# A nanobody against a MafI family immunity protein

Our target was a MafI family immunity protein from Pseudomonas: MSRDDVFVEKSLTALLEELESQPEMAIFFASDILGYEDTLSNIREWLEDDGEYGLAYEVMVSLLERFDFKISGKSAVRLLEVGLYFGYKTDLESDRDLDWRT

Here is the starting nanobody, numbered sequentially like the target: QVQLVESGGGLVQAGGSLRLSCAASGRLFSSAVMGWFRRAPGKEREFVATIDSSGDITHYTDSVKGRFTISRDHAKNTVSLQMNSLRPEDTAVYYCAAGFVIVPDDYSLFYLYWGQGTRVTVSA

Here is the predicted structure of the unmutated complex.
Amino acid sequence: MSRDDVFVEKSLTALLEELESQPEMAIFFASDILGYEDTLSNIREWLEDDGEYGLAYEVMVSLLERFDFKISGKSAVRLLEVGLYFGYKTDLESDRDLDWRT
Amino acid sequence: QVQLVESGGGLVQAGGSLRLSCAASGRLFSSAVMGWFRRAPGKEREFVATIDSSGDITHYTDSVKGRFTISRDHAKNTVSLQMNSLRPEDTAVYYCAAGFVIVPDDYSLFYLYWGQGTRVTVSA
């Protein structure tokens, strides 16, 4: 396992733990098709069992774009660092020059 | 990375049938919620059908209920759309999509991965 893979896995796992700590967000999910718990469980399996860090990253970005989860500033920075590792970009509105206006 | 390839489109007369197929690459297909969308000329892409990861729960737009059936085959990593009693207004490019996040505001899936589409033309 490369150093970059260890950094990515740890960073995404820390973010996942923050999302898992917000079960009140479950009411905003369409639970009859794919609920909060199943969504986060899929991400955990990708991170821990499958080594699918790219998919986990993309899904977590999608969650943060669509739901009002609260994340620490540290996790936000780590997510940006992971995105640079993959060469991924968020859509133009969200990643334009790392807008720092709160 | 998930890749989706549609097939089965073509020209068919009204009242006829077609079966669309979508082959998904990637071993995580079993976790995805799969869907079909279509775009008619000059119109926005619209939802057609969706099926949950287990294959137990399906949803359809009203205009296709009773005529279209979505199904999935986990062994082959495919999702299919059986289209019966086709009408000229069903003419569109049909897209397969895979989602792992559900947008709550309209029960539409936020689909992260999209196929390139397969054209269906229904002649009068």

All structures and binding effects were predicted by a model, and experiments might tell a different story.

## CDR3 and the target's hydrophobic surface

The first step combined Ser31Asn, His59Met, Val101Ile and Phe110Gln. The binder's Ser31 had grazed target Asn42 and Trp46, and its His59 had hydrogen-bonded to Asp32 and touched Ile33. Its Val101 had rested on target Val59 and Leu63, and its Phe110 on Arg66. Grafting these mutations onto the parent, our best design so far, left the predicted grip about the same. Asn31 hydrogen-bonded to both neighbours and Ile101 also reached target Ser62 and Phe67, but Met59 lost the hydrogen bond and Gln110 only skimmed Arg66. Perhaps gains and losses cancelled, and the parent stayed.

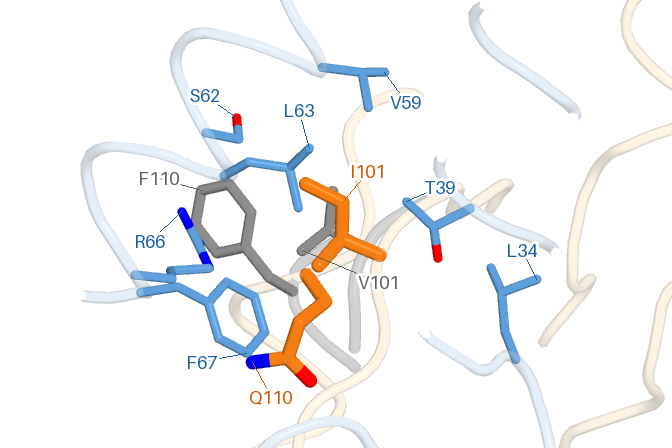
Val101Ile and Phe110Gln, with old side chains in gray, new ones in orange, and target residues including Val59, Leu63, Arg66 and Phe67 in blue. Only one of the repeated predictions is pictured each time, with dashes for its possible hydrogen bonds; only those that persist from model to model count as bonds in the text.

Next came Pro104Met, at a CDR3 proline that had leaned on target Phe67. If I had to sum up the prediction in a word, it would be neutral. Met104 touched target Phe29 and made a backbone hydrogen bond with Phe28, while binder Ile102 made another with Ala30. Those bonds were apparently not enough, so proline stayed.

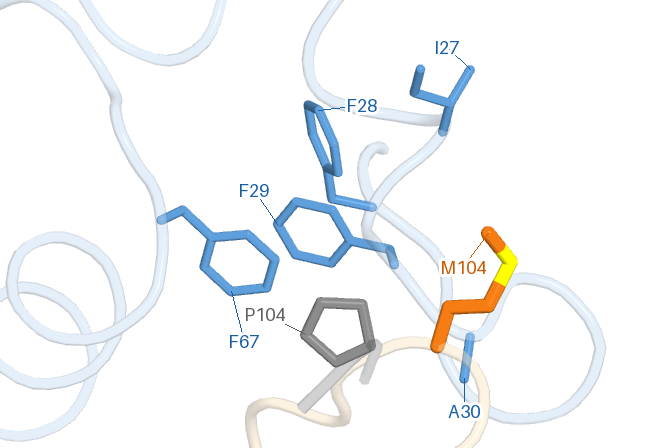
Pro104Met beside target Phe28, Phe29 and Phe67.

Phe100Ser replaced a CDR3 ring that had lain against the target's helical residues Trp46 and Leu55. The complex was predicted to be far looser than the parent's, and the model could not place the binder reliably. A small, polar serine probably left that hydrophobic patch uncovered.

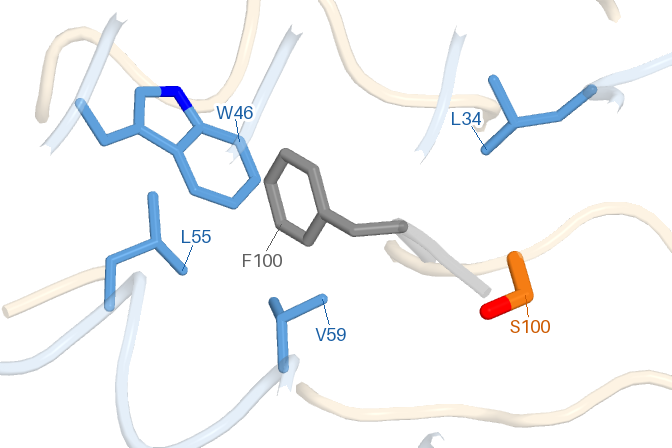
Phe100Ser, overlaid on the parent's pose, with target Trp46, Leu55 and Val59.

Pro104Arg again changed the proline beside target Phe67. The predicted effect on affinity was beneficial, and this became the parent. The backbone bonds seen with methionine appeared again, but Arg104 also nestled against target Phe28 and hydrogen-bonded to the backbone of Ile27. Those extras plausibly made the difference.

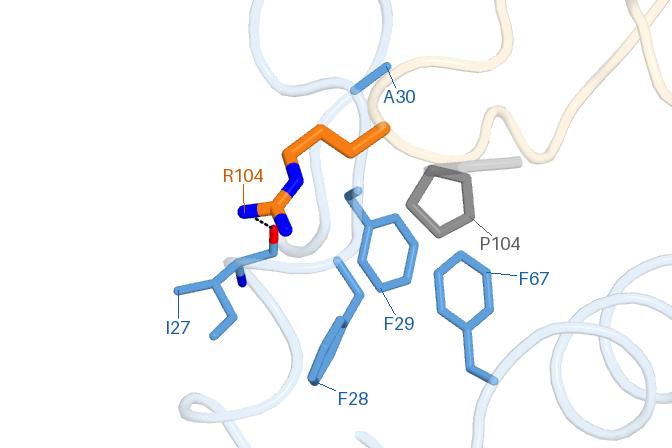
Pro104Arg beside target Ile27, Phe28 and Phe29.

Ile102Phe altered a CDR3 residue that had touched target Ala30 and Leu34, with a backbone bond to the former. The model said it greatly strengthened the interface, so it was carried forward. Phe102 kept the bond and lay across target Ile33 and Leu34, while binder Tyr107 settled against Asp32. The broader ring probably covered this greasy loop better.

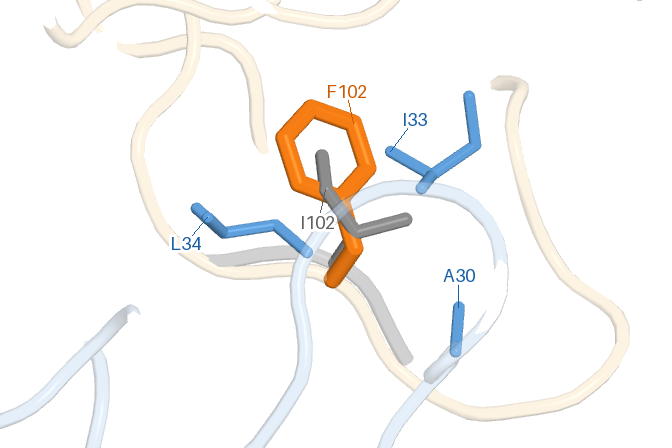
Ile102Phe against target Ala30, Ile33 and Leu34.

Then came Ser31Lys, Phe100Met, Phe102Trp and Phe110Asp. The serine had grazed target Asn42 and Trp46; the three rings had covered the Trp46, Leu55 and Val59 patch, the Ile33 and Leu34 pair, and Arg66, respectively. With these mutations, the binder was expected to bind far less avidly. Lys31 and Asp110 formed salt bridges to target Glu45 and Arg66, and Trp102 kept its predecessor's contacts. But binder Met100 and Leu28 lost target Leu55, and binder Val33 lost the loop. I suspect the bridges could not repay the lost packing, though no single mutation could be blamed.

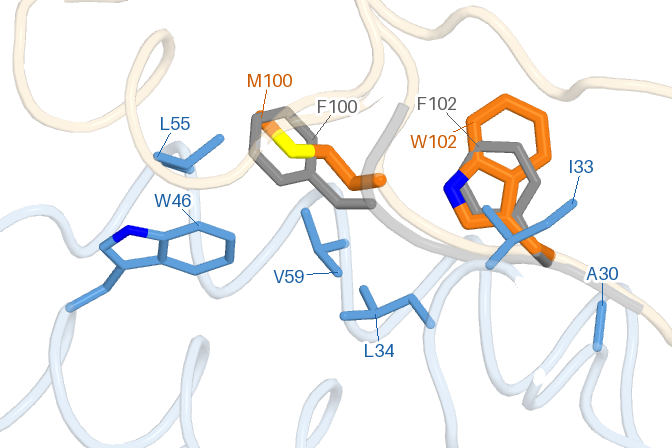
Phe102Trp and Phe100Met among target Ile33, Leu34, Trp46 and Leu55.

## Around the target's charged residues

Ser54Arg changed a CDR2 serine with no lasting target contact. Adding it to the parent left the modelled grip essentially unchanged. The arginine merely brushed target Asp38, probably staying mostly in water, and was not kept.

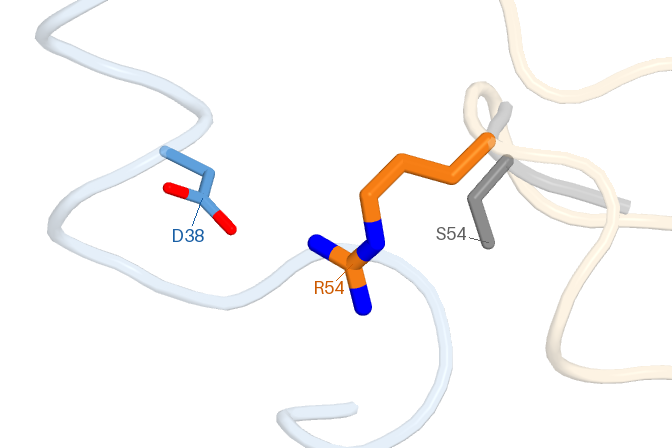
Ser54Arg near target Asp38.

Arg27Ile, Leu28Gly, Tyr107His and Tyr113Trp arrived together. In CDR1, Arg27 had touched target Asp50, and Leu28 had touched Trp46, Glu52 and Leu55. In CDR3, Tyr107 and Tyr113 had hydrogen-bonded to target Asp32 and Glu58 while resting on Ile33 and Leu55, respectively. In two words, the prediction was much worse. No dependable binding arrangement emerged, perhaps because several supports were disturbed at once.

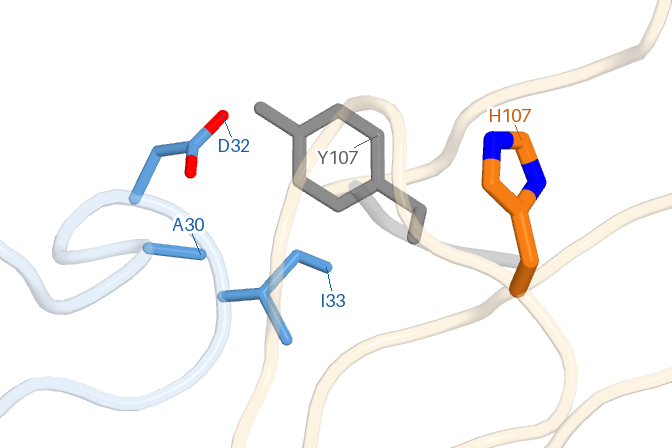
Tyr107His, overlaid on the parent's pose, with target Asp32 and Ile33.

Phe110Arg replaced the ring lying on target Arg66. The resulting complex was predicted to be looser than the parent's. Arg110 formed a salt bridge with target Glu65 but sat close to the positive Arg66, and binder His59 lost its bond to Asp32. Repulsion between the arginines may have helped outweigh the bridge.

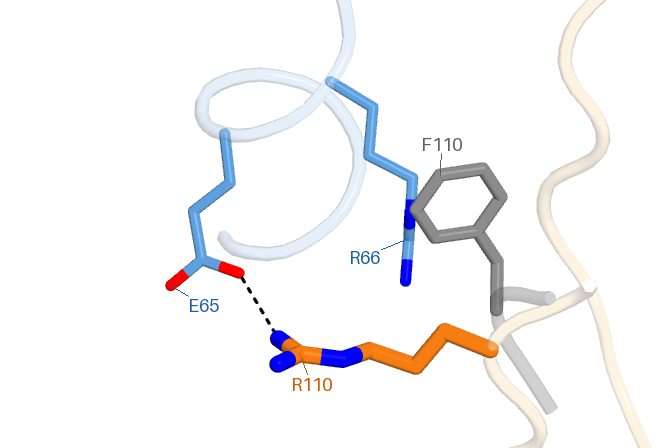
Phe110Arg beside target Glu65 and Arg66.

The next step joined Leu28Val, Ile57Thr, His59Phe and Leu109Gly. The binder's Leu28 had contacted target Trp46, Glu52 and Leu55, its Ile57 had skimmed Asp32 and Ile33, its His59 had bonded to Asp32, and its Leu109 had lacked a regular partner. The computed effect on affinity was beneficial, and all four entered the parent. Val28 gave up Trp46, Thr57 grazed Asp32, and neither Phe59 nor Gly109 held the target. Binder Phe110 gained target Ser62, and Leu112 met target Glu58, which lost its bond to Tyr113. Glycine may have let CDR3 settle differently, but the contacts did not clearly explain the gain.

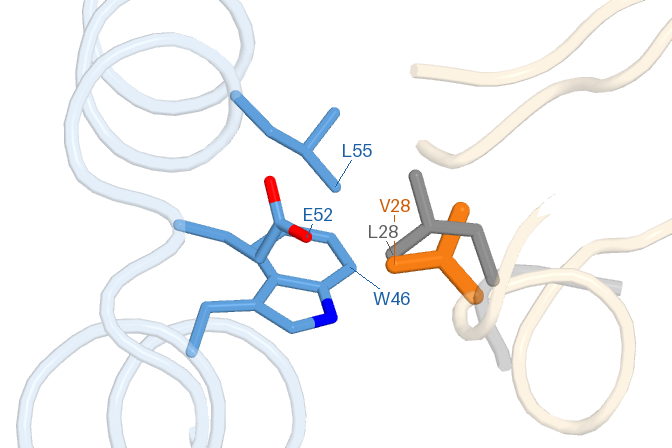
Leu28Val near target Trp46, Glu52 and Leu55.

Leu112Lys then swapped the leucine resting on target Glu58. The model said it severely weakened the interface, and offered no trustworthy placement. You might have expected a salt bridge, but leucine's branched, nonpolar shape may have mattered more, perhaps in supporting CDR3.

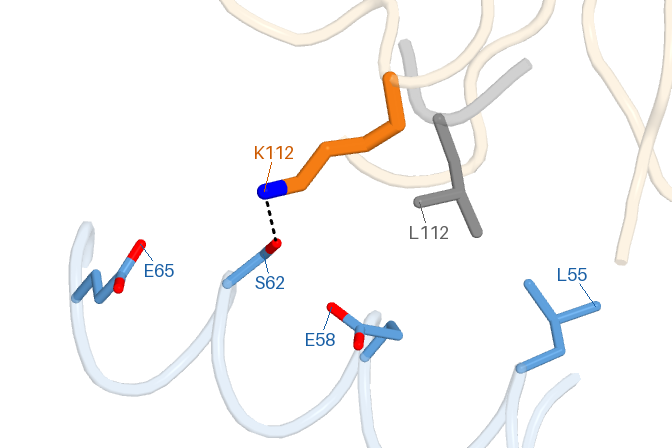
Leu112Lys with target Leu55, Glu58, Ser62 and Glu65.

## The Leu55 patch and the Ile33 loop

Val28Ile, Asp52Asn, Phe100Leu and Val103Ser came next. On the target, the first valine had touched Glu52 and Leu55; the aspartate, Ile33; the phenylalanine, Trp46, Leu55 and Val59; and the second valine, Phe67. With this set, the model suggested, the binder might well bind less avidly. Asn52 and Ser103 kept their partners, but Ile28 disengaged and Leu100 fell short of Leu55. Uncovering that target leucine was one plausible cost.

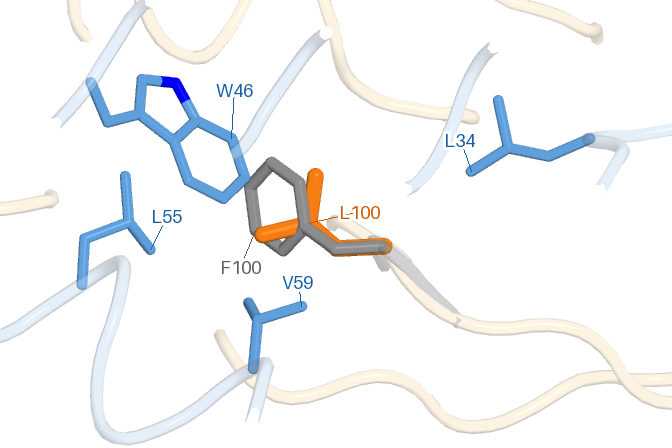
Phe100Leu against target Trp46, Leu55 and Val59.

Another step combined Phe59Met, Phe100Leu, Phe102Ile and Arg104Ser. Binder Phe59 had been free of the target, Phe100 had covered the Leu55 patch, Phe102 had covered the Ile33 loop, and Arg104 had bonded to target Ile27 and Phe28. Grafting these onto the parent sharply loosened its predicted grip. Although Met59 reached target Ile33, Ile102 lost it, Leu100 lost Leu55, and Ser104 lost the Ile27 bond. The CDR3 losses probably added up.

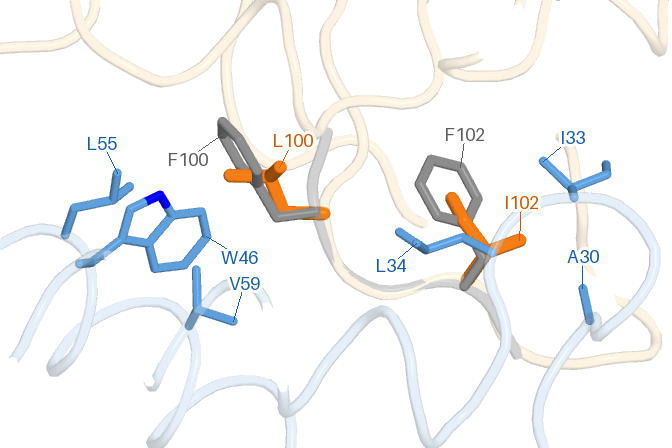
Phe102Ile and Phe100Leu among target Ile33, Leu34, Trp46 and Leu55.

Asp52Asn was then tried alone, at the CDR2 residue touching target Ile33. My one word for that prediction would be neutral. Asn52 kept the contact, although binder Val28 slipped off target Glu52. The charge seemed to matter little here, and the parent stayed.

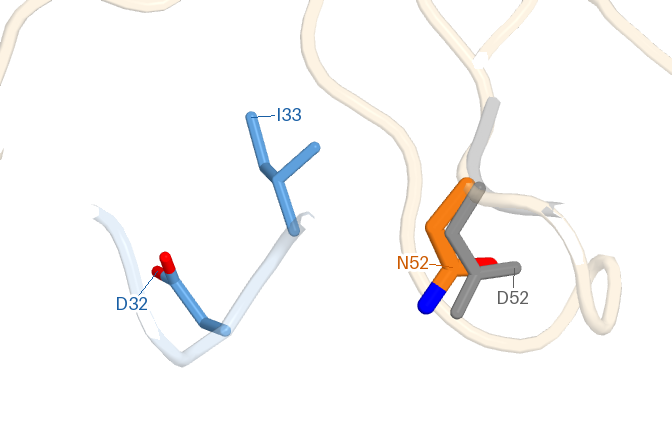
Asp52Asn beside target Asp32 and Ile33.

## The rim of the interface

Ser31Ile, Val103Met, Tyr107Lys and Phe110Gln were made together. The binder's Ser31 had brushed target Asn42 and Trp46, and its Val103 had touched Phe67. Its Tyr107 had held Asp32 and Ile33, and its Phe110 had rested on Ser62 and Arg66. The complex was expected to be far looser than the parent's, and its geometry was too uncertain to read. Removing two aromatic contacts may have contributed.

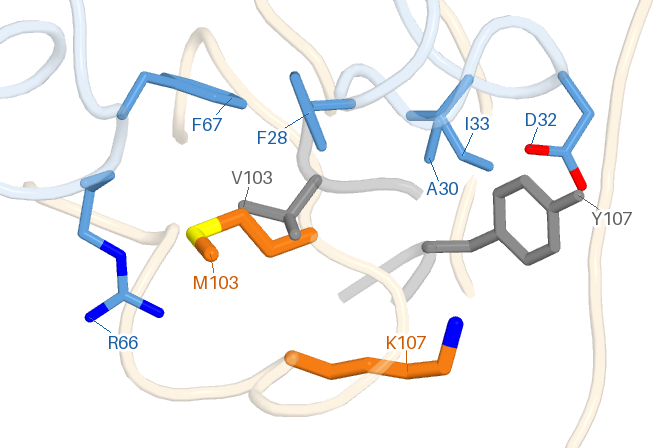
Val103Met and Tyr107Lys, overlaid on the parent's pose, with target Asp32, Ile33 and Phe67.

Thr57Ile changed a CDR2 residue that had only grazed target Asp32. No real effect on affinity was predicted. Isoleucine made the same glancing contact, probably too slight to matter, so threonine stayed.

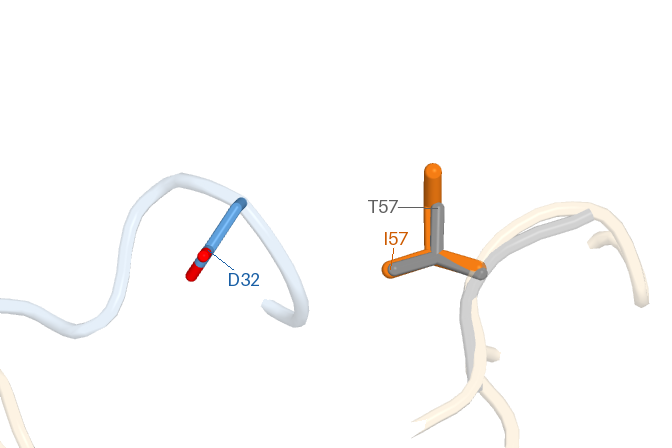
Thr57Ile near target Asp32.

Ser31Arg replaced the CDR1 serine at the edge of target Asn42 and Trp46. The model said the interface stayed about as strong, and the parent was retained. Arg31 hydrogen-bonded to target Asn42 and formed a salt bridge with Glu45, but shedding water and immobilizing a long side chain may have cost as much as those bonds returned.

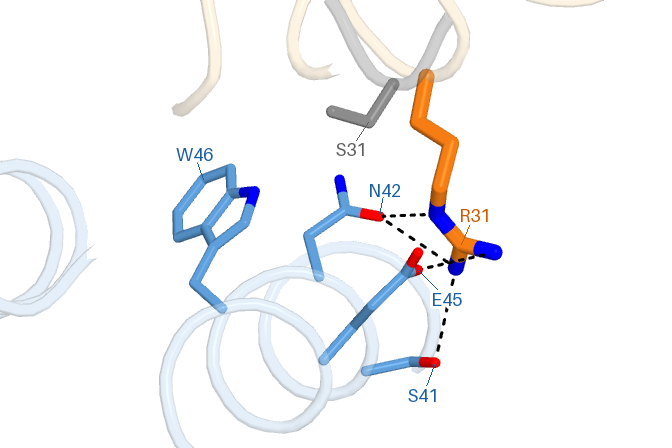
Ser31Arg with target Asn42, Glu45 and Trp46.

## The whole interface

The best design, predicted to bind far better than the start, carried Leu28Val, Ile57Thr, His59Phe, Ile102Phe, Pro104Arg and Leu109Gly: QVQLVESGGGLVQAGGSLRLSCAASGRVFSSAVMGWFRRAPGKEREFVATIDSSGDTTFYTDSVKGRFTISRDHAKNTVSLQMNSLRPEDTAVYYCAAGFVFVRDDYSGFYLYWGQGTRVTVSA

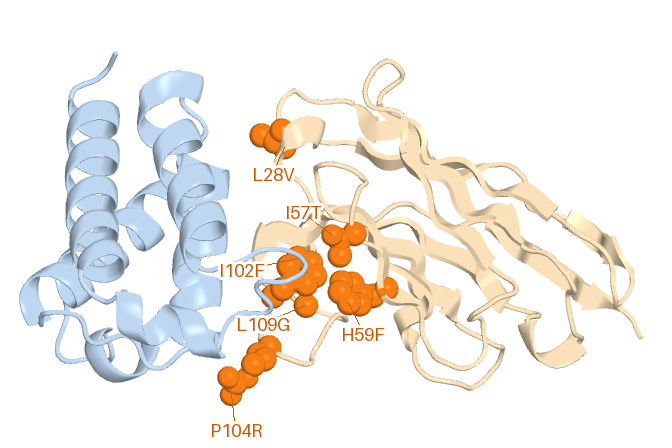
The final complex, with the target in pale blue, the binder in pale orange and side chains that differ from the start as orange spheres.

So what did this target want? The predictions favored a largely hydrophobic CDR3, with phenylalanine at 100 over target Trp46, Leu55 and Val59, and another at 102 over Ile33 and Leu34. They favored arginine at 104, bonding to the target's backbone at Ile27 and Phe28. Around these, they supported keeping the binder's Phe110 and Leu112 and, less certainly, Tyr107, which was never changed alone.

They argued against serine at binder position 100, against uncovering target Leu55, and against positive charge at binder positions 110 and 112. Single mutations at binder positions 31, 52, 54 and 57 made little difference, and no variant with a new salt bridge beat its parent. Overall, the predictions favored aromatic packing backed by hydrogen bonds to the target's loop.